# Substitutions in a minibinder against a bacterial 3-keto-disaccharide hydrolase domain-containing protein

The target was a bacterial 3-keto-disaccharide hydrolase domain-containing protein.

Target sequence: MIQKHISGKILTALLSIALLNACSLNNEHRNILSDQEKSQGWILLFDGNTLNGWHVFNKGDAASAWSVDSGQLICNPHAKNIKHGDLVTDNEYENYDLQFDWKISKAGNSGVFINVQERPEFGATFATGSEYQLLDDKNTDADYLKNLTNKAASIFGVVPNTSNSVPNPGEWNHSRIVQKDGKVIFWLNGIQTITADFKSDDWKKTVAESSMNRYPAFAVTTKGHIAVQDWTSGVAFRDIKIKTL

Starting minibinder: MKLKTRQDTLMRAYFLINQPENITLDELSKEELKELLEEVLQVMEKLKEYKNEFSEEVYEQLKAIAEKIKEKIKK

The two are predicted to dock like this:
Amino acid sequence: MIQKHISGKILTALLSIALLNACSLNNEHRNILSDQEKSQGWILLFDGNTLNGWHVFNKGDAASAWSVDSGQLICNPHAKNIKHGDLVTDNEYENYDLQFDWKISKAGNSGVFINVQERPEFGATFATGSEYQLLDDKNTDADYLKNLTNKAASIFGVVPNTSNSVPNPGEWNHSRIVQKDGKVIFWLNGIQTITADFKSDDWKKTVAESSMNRYPAFAVTTKGHIAVQDWTSGVAFRDIKIKTL
Amino acid sequence: MKLKTRQDTLMRAYFLINQPENITLDELSKEELKELLEEVLQVMEKLKEYKNEFSEEVYEQLKAIAEKIKEKIKK
């Protein structure tokens, strides 16, 4: 008899408390390395709170479209009184396992560059670095996707993602880039999408035949900065981590 | 090296506008200045086909660069 009077208010309050705690706990696990990850040599590239370790490409600490909000590194495509610019790591990297989560606006376009050279004469990250393409494939204009090297998880403009993988629209996606001795592999959501050997003659020939050949310093090195692209689309990153190999 | 797509054009425009302090116009010959101006003007013309905020912002910056080059050619 007394147990029939456990009110819906009590159950509702408990459910509300559980929902708030679950939301808080989910945020508390973001941008954190486990003890096992730390012992294996993983390092966060994004600390979840600041832009420490990053600057605007060729512009230092200039105002940009990049900010940190709720544990996310966010590009605001509507930022005012700024010049658009990519964020680039302060350090250079050569041999590593790089992993990150990303979420992109509807029909959005962005990228993650590797082997970027930062010198005044290079007007853009894509003039030197190879791009892990970030794109909302499912909502992107079909004419754009006729060029298969424009697909998400391609090496943009050079090597198409020939897998069946596509990013989840409006949701977090997980990506991985491994580079070792100039050999590179990309993954999207656990599916391998490309391999390339940046030191091979086949790579040099492929670049020479690509639209990227208009940039003489493109893909010349296998060591450089990592960058995230401001291409005037909303994009967010989290859990950006690297392990040197 | 022709600009075949909207994306190729926008990338080239973005590259060109982020180099103004790194293009030392005083070190270029008159022939080099004319070649650079021709590229800037070609990119500007192609960019008119793309009507959004990003392309319009980049177009205005290219226009300013073109005027600087024209002044250098006159000297």
């Amino acid at each position: 008899m007394i147990q029939k009077h456990i009110s819906g208010k009590i159950l509702t309050a408990l459910l509300s408390i559980a929902l708030l705690n679950a939301c808080s706990l989910n945020n508390e696990h973001r941008n954190i390395l486990s003890d096992q990850e730390k012992s294996q040599g993983w390092i966060l590239l994004f600390d979840g709170n600041t832009l420490n370790g990053w600057h605007v490409f060729n512009k230092g600490d200039a105002a940009s479209a990049w900010s940190v909000d709720s544990g996310q590194l966010i590009c605001n495509p509507h930022a005012k009184n700024i010049k658009h610019g990519d964020l680039v790591t302060d350090n250079e990297y050569e041999n590593y396992d790089l992993q990150f989560d990303w979420k992109i606006s509807k029909a959005g376009n962005s990228g993650v560059f590797i082997n970027v050279q930062e010198r005044p004469e290079f007007g853009a990250t894509f003039a030197t670095g190879s791009e892990y393409q970030l794109l909302d494939d499912k909502n992107t204009d079909a004419d754009y996707l006729k060029n298969l090297t424009n697909k998400a998880a391609s090496i943009f403009g050079v090597v198409p993602n020939t897998s069946n993988s596509v990013p989840n629209p409006g949701e977090w996606n997980h990506s991985r880039i491994v580079q070792k001795d100039g050999k590179v592999i990309f993954w999207l959501n656990g599916i391998q999408t490309i391999t390339a050997d940046f030191k091979s003659d086949d790579w040099k020939k492929t670049v020479a035949e690509s639209s990227m050949n208009r940039y003489p310093a493109f893909a010349v090195t296998t060591k450089g900065h990592i960058a995230v692209q401001d291409w005037t689309s909303g994009v967010a990153f989290r859990d950006i981590k690297i392990k040197t190999l | 090296m022709k600009l075949k797509t909207r994306q190729d054009t926008l990338m080239r425009a973005y590259f060109l506008i982020n180099q103004p302090e790194n293009i030392t116009l005083d070190e270029l010959s008159k022939e080099e200045l004319k070649e650079l101006l021709e590229e800037v003007l070609q990119v500007m013309e192609k960019l008119k086909e793309y009507k959004n905020e990003f392309s319009e912002e980049v177009y205005e910056q290219l226009k300013a660069i073109a005027e600087k080059i024209k002044e250098k050619i006159k000297k």

All structures and outcomes described here were predicted by computation, and none was measured.

## Helix 1 and the target's aromatic residues

Round 1 combined Gln7Tyr, Tyr14Phe and Glu57Trp in the binder. In helix 1, Gln7 lay against target Tyr144, Phe156 and Trp231 and hydrogen-bonded to the last. Tyr14 touched target Ala124, Phe126 and Trp231 and hydrogen-bonded to the backbone of His84, which Glu57 in helix 3 only grazed. Predicted affinity fell sharply. The variant had no reliable binding position, and the blame could not be assigned to any one substitution.

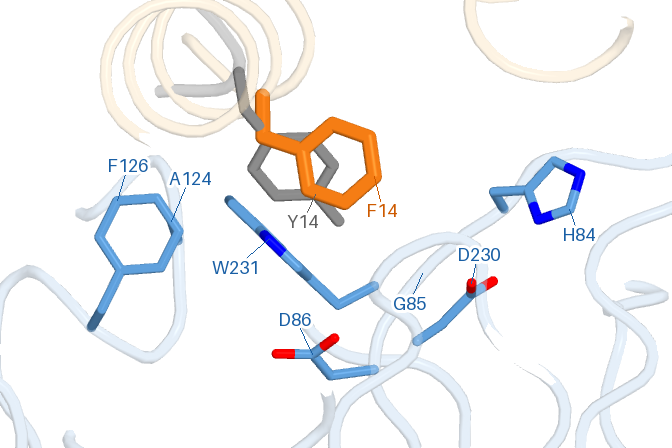
Tyr14Phe near target His84, Phe126 and Trp231, with the old side chain gray, the new one orange and the target's residues blue. These views use one predicted model apiece and draw its polar contacts as dashes; the text follows the consensus of the predictions, so the two can differ.

Round 2 made Arg12Met, at a helix 1 residue that rested on target Tyr215. The variant ranked about level with the starting design and was not kept. Methionine touched target Arg214 and Tyr215 and formed a backbone hydrogen bond with Tyr215. Elsewhere, binder Pro20 reached target Glu121, while binder Met1 left target Arg214. Position 12 apparently did not need a positive charge.

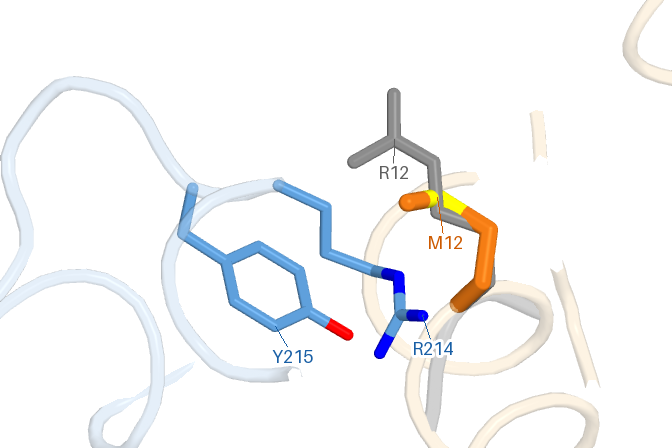
Arg12Met beside target Arg214 and Tyr215.

In round 3, Met11Leu changed a helix 1 side chain nestled among target Phe126, Phe156, Met212 and Trp231. The binder was predicted to bind far more weakly and could not be placed with confidence. Leucine is also hydrophobic, but it is shorter and branched, so this pocket probably needed methionine's reach and flexibility.

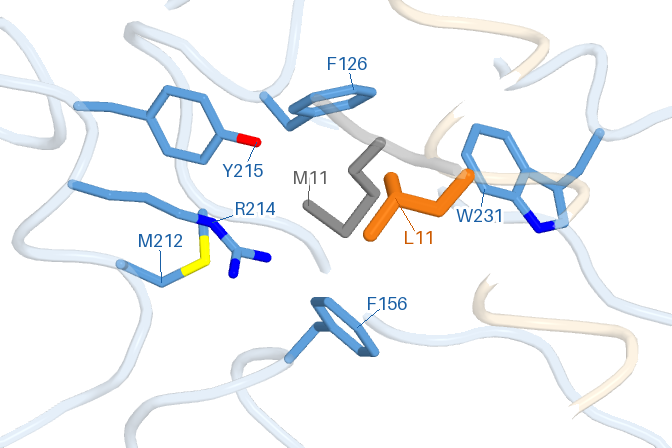
Met11Leu among target Phe126, Phe156, Met212 and Trp231.

Round 4 introduced Asp8Tyr, Arg12His and Asn18Asp along helix 1. Asp8 had formed a salt bridge with target Arg214, Arg12 had touched target Tyr215, and Asn18 had lain against target Gly123. This combination came out far behind in the prediction, with no dependable docking. Losing the salt bridge may have mattered, but this round could not separate it from the other changes.

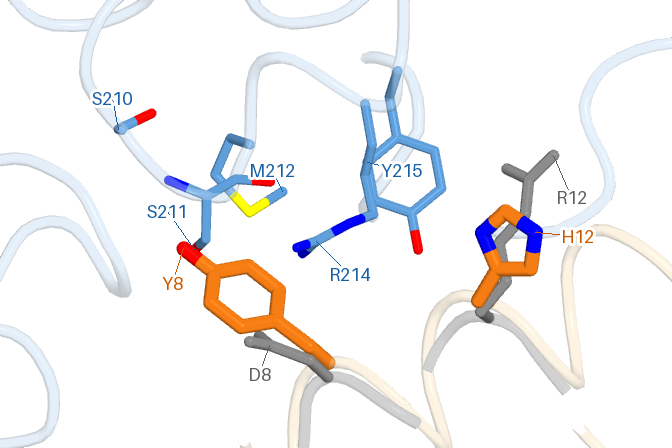
Asp8Tyr and Arg12His near target Arg214 and Tyr215, with the variant overlaid on the earlier design's pose.

Round 5 tried Leu10Ile, where the binder's leucine just brushed target Trp231. The substitution was predicted to destabilize the complex greatly, leaving its geometry uncertain. So light a contact did not explain the loss. Isoleucine branches next to the backbone and may have fitted helix 1 less well.

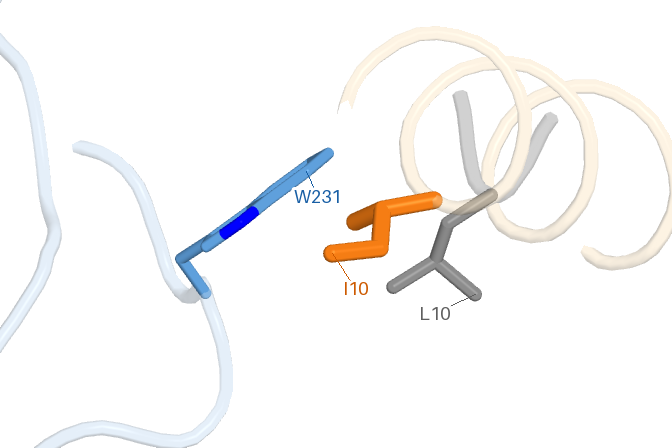
Leu10Ile next to target Trp231.

## Helix 1 along the target's Glu121–Gly123 loop

Round 6 made Gln19Ile, replacing a binder residue that hydrogen-bonded to the backbone of target Glu121. Predicted affinity rose, and the variant became the working design. Ile19 made no persistent target contact, but its neighbors gained some: Asn18 hydrogen-bonded to the backbone of target Gly123, Glu21 formed a salt bridge with target Lys59, and Asn22 met target Asn58. Binder Gln7 lost its hydrogen bond to target Trp231. The benefit seemed indirect, perhaps from the end of the helix settling differently.

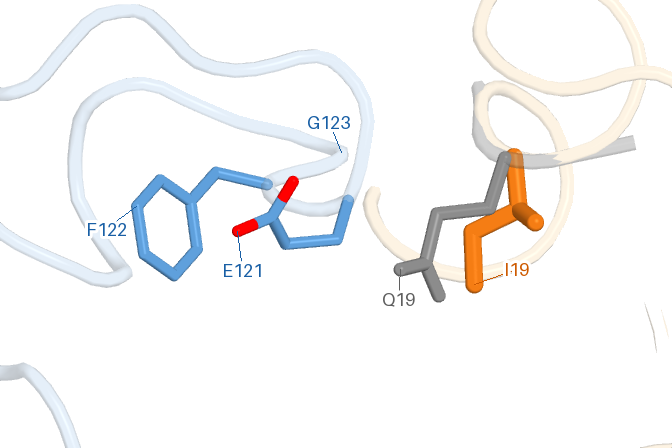
Gln19Ile beside target Glu121, Phe122 and Gly123.

In round 7, Phe15Ser removed a binder ring that lay against target Phe122, Gly123, Ala127 and Tyr215. The variant ranked far worse than the working design. Serine only skimmed target Gly123 and Phe126, and binder Leu3, Arg12 and Asn22 lost contacts with target Arg214, Tyr215 and Asn58, respectively. A small polar side chain probably left this largely hydrophobic hollow unfilled.

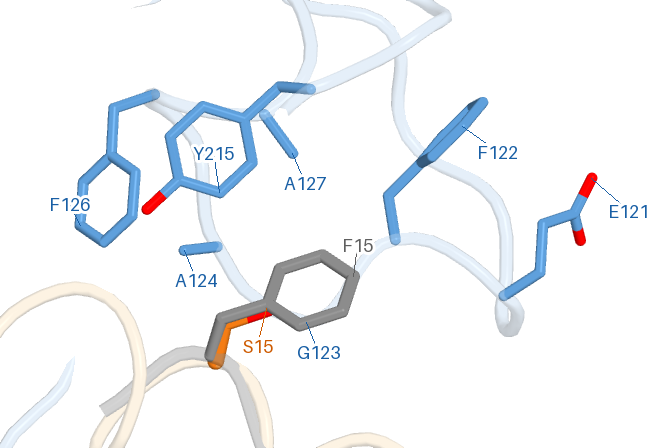
Phe15Ser among target Phe122, Gly123, Phe126, Ala127 and Tyr215.

Round 8 changed the same phenylalanine, with the same partners, through Phe15Tyr. Predicted affinity hardly moved, and Phe15 stayed. Tyrosine kept the ring's contacts, added target Phe126 and hydrogen-bonded to the backbone of target Glu121, while binder Glu21 lost its salt bridge to target Lys59. Together with the serine result, this suggested that the ring mattered and the hydroxyl brought no net gain.

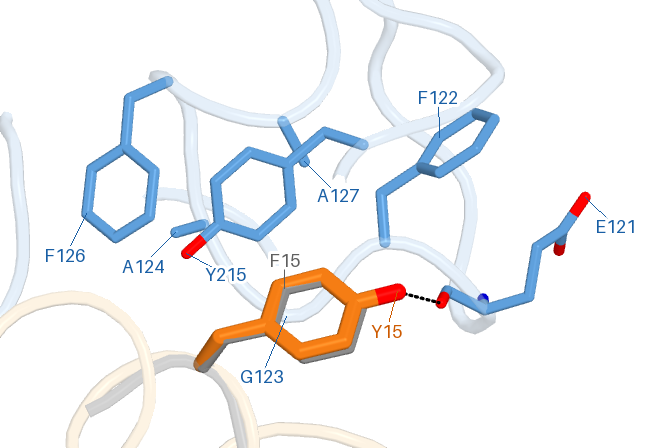
Phe15Tyr among target Glu121, Phe122, Phe126 and Tyr215.

## The flanks of the interface

Round 9 combined Met1Arg, Arg12Gln and Phe54Trp. At the binder's N-terminus, Met1 grazed target Arg214, while Arg12 rested on target Tyr215 and Phe54, in helix 3, on target Thr232. The variant came out about even in the prediction and was set aside. Arg1 still only grazed Arg214, Gln12 lay against Arg214 and hydrogen-bonded to Tyr215, and Trp54 made just faint contact with Thr232. These positions seemed tolerant, although opposing effects could have canceled.

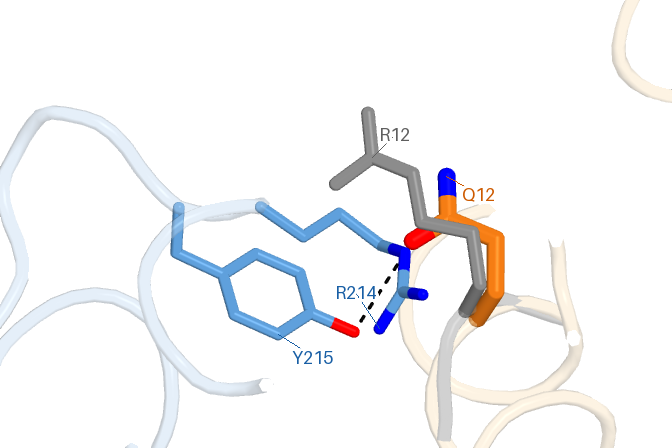
Arg12Gln beside target Arg214 and Tyr215.

Round 10 made Ile23Arg in the loop after helix 1, where isoleucine touched target Pro120 and Glu121. The variant was predicted to bind about as tightly as the working design, which stayed unchanged. Arginine kept only the Pro120 contact. It formed no salt bridge with Glu121, a reminder that nearby opposite charges do not necessarily pair.

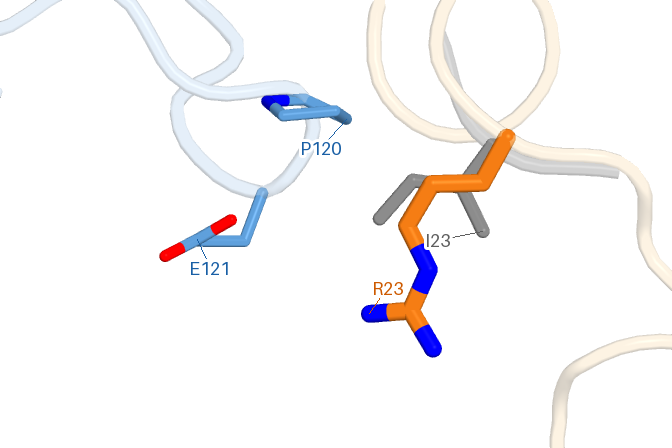
Ile23Arg near target Pro120 and Glu121.

Round 11 brought together Asp8Arg, Tyr14Met and Ile23Asp. Binder Asp8 had paired with target Arg214, Tyr14 had touched target Ala124, Phe126 and Trp231, and Ile23 had met target Pro120 and Glu121. Predicted affinity dropped steeply, and no trustworthy arrangement emerged. Arg8 would face a like charge in Arg214, as would Asp23 in Glu121. Repulsion was therefore plausible, though no substitution was tested alone.

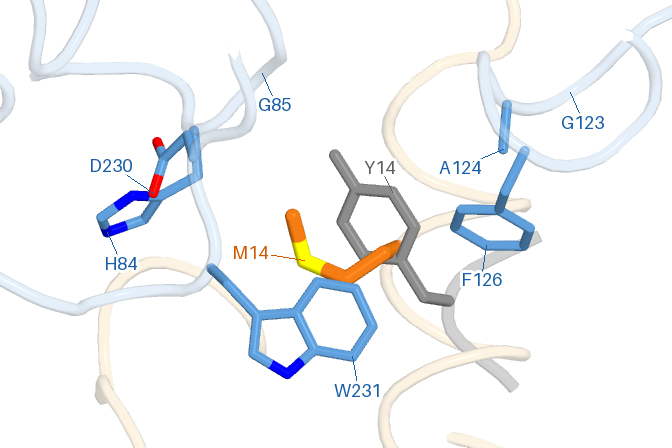
Tyr14Met near target Ala124, Phe126 and Trp231.

## The ends of helix 1 and the following loop

In round 12, Asn22Phe altered the end of helix 1. The asparagine touched target Asn58 and Pro120 and hydrogen-bonded to the backbone of target Pro120 and Phe122. The change was predicted to destabilize the complex severely, and the binder found no convincing position. A phenyl ring cannot replace those hydrogen bonds and may also have been too bulky.

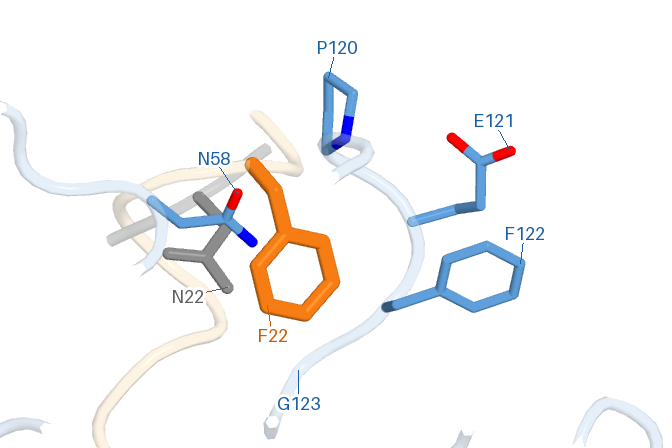
Asn22Phe near target Asn58, Pro120 and Phe122.

Round 13 combined Gln7Met, Asn18Thr and Ile23Trp. Binder Gln7 lay against target Tyr144, Phe156 and Trp231, Asn18 hydrogen-bonded to the backbone of target Gly123, and Ile23 touched target Pro120 and Glu121. The variant ranked much worse, with no reliable model of the complex. The loss of either amide could have contributed, as could the bulk of tryptophan.

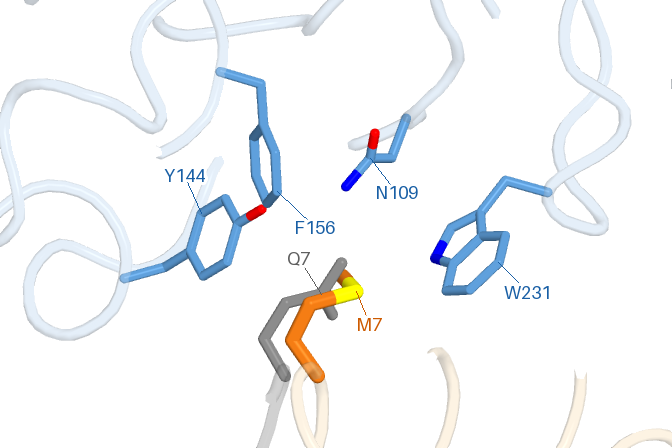
Gln7Met among target Asn109, Tyr144, Phe156 and Trp231.

Round 14 made Asn18Asp alone, at the binder residue that touched target Gly123 and hydrogen-bonded to its backbone. The binder was predicted to bind much more weakly, and its placement became uncertain. Aspartate has nearly the same shape as asparagine, but it is charged and its side chain cannot donate a hydrogen bond, so the site probably favored a neutral donor. This substitution might also have been enough to account for round 4.

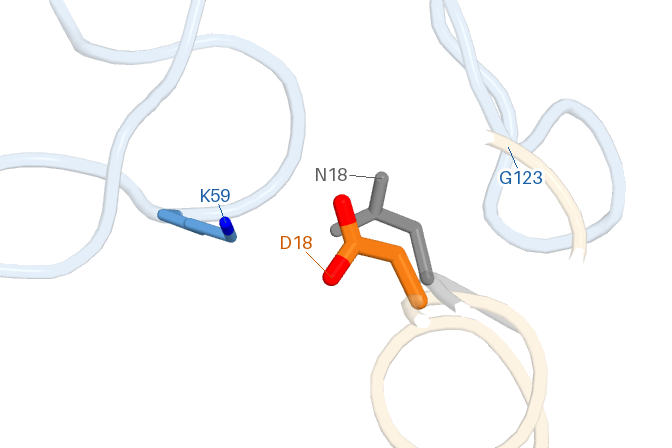
Asn18Asp near target Lys59 and Gly123, with the variant overlaid on the earlier design's pose.

Round 15 tried Asn22Leu, again replacing the amide that touched target Asn58 and bonded to the backbone of target Pro120 and Phe122. The variant fell far behind in the prediction and lacked a dependable binding position. Leucine is much closer to asparagine in size than phenylalanine is, so lost hydrogen bonding explained the two results better than bulk alone.

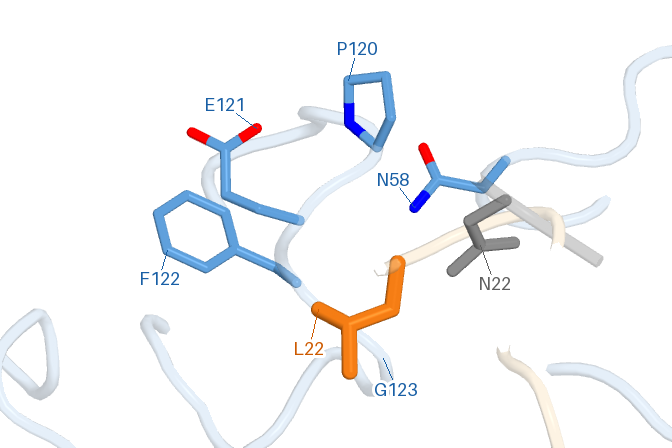
Asn22Leu near target Asn58, Pro120 and Phe122.

In round 16, Ile23Ala trimmed the binder's loop residue lying on target Pro120 and Glu121. The ranking was essentially unchanged, and Ile23 was retained. Alanine made no lasting target contact, and the contacts that binder Asn18, Glu21 and Asn22 had gained in round 6 disappeared. Position 23 thus seemed to contribute little, and those neighboring contacts were probably not the whole explanation for round 6.

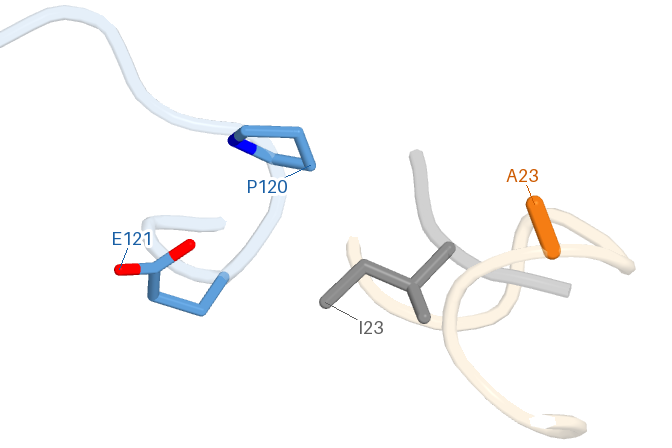
Ile23Ala near target Pro120 and Glu121.

## Position 14 and residues away from the target

Round 17 combined Tyr14Val, Leu28Phe and Leu41Ile. Binder Tyr14 touched target Ala124, Phe126 and Trp231, whereas Leu28, in a loop, and Leu41, in helix 2, had no steady contact with the target. The variant was predicted to bind more tightly, and all three substitutions entered the working design. Val14 touched only Trp231, and Phe28 and Ile41 remained off the interface. The contacts did not explain the gain. Less crowding at position 14 or altered packing within the binder was possible, but no substitution could be credited individually.

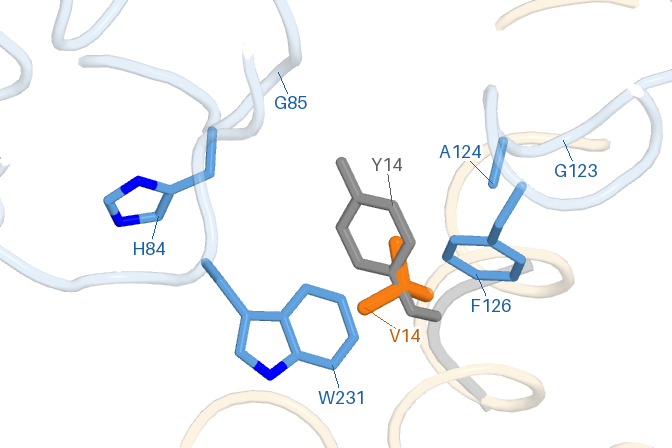
Tyr14Val near target Ala124, Phe126 and Trp231.

## What the target wants from a binder

The best design carried Gln19Ile, Tyr14Val, Leu28Phe and Leu41Ile. It ranked better than the starting design, and its interface was predicted with confidence.

Final minibinder: MKLKTRQDTLMRAVFLINIPENITLDEFSKEELKELLEEVIQVMEKLKEYKNEFSEEVYEQLKAIAEKIKEKIKK

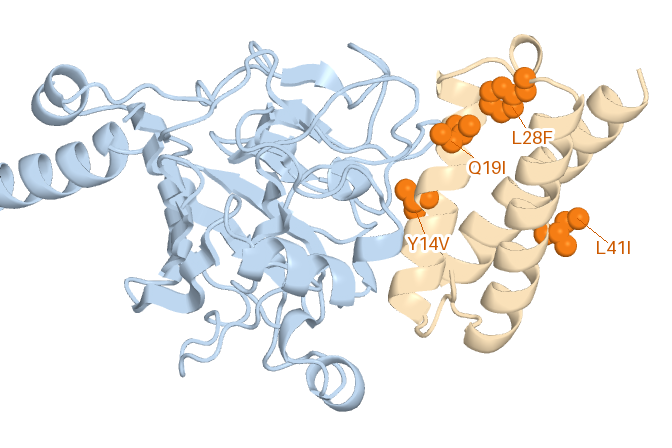
The whole final complex, with the target pale blue, the binder pale orange and the side chains that differ from the start as orange spheres.

The predictions favored an interface carried by binder helix 1, with two hydrophobic anchors. One was a flexible methionine at position 11, reaching target Phe126, Phe156, Met212 and Trp231. The other was an aromatic ring at position 15, either phenylalanine or tyrosine, against target Phe122, Gly123, Ala127 and Tyr215. Beyond these, they favored asparagines at positions 18 and 22, whose neutral amides could hydrogen-bond to the backbone of the target's Pro120–Gly123 loop.

Leucine was preferred to isoleucine at binder position 10, and isoleucine to glutamine at position 19, where Ile19 touched target Glu121 in the final model. Binder Gln7 against target Trp231 and Asp8 opposite target Arg214 looked worth keeping, though they were changed only in combinations. Position 14 did not require a ring, at least alongside Phe28 and Ile41, and positions 12 and 23 each accepted quite different side chains.

The predictions argued against branching at binder position 11, a small polar residue at 15, a negative charge at 18 and hydrophobic replacements at 22. Even substitutions that looked conservative carried large predicted costs when they altered a side chain's branching or its ability to donate a hydrogen bond.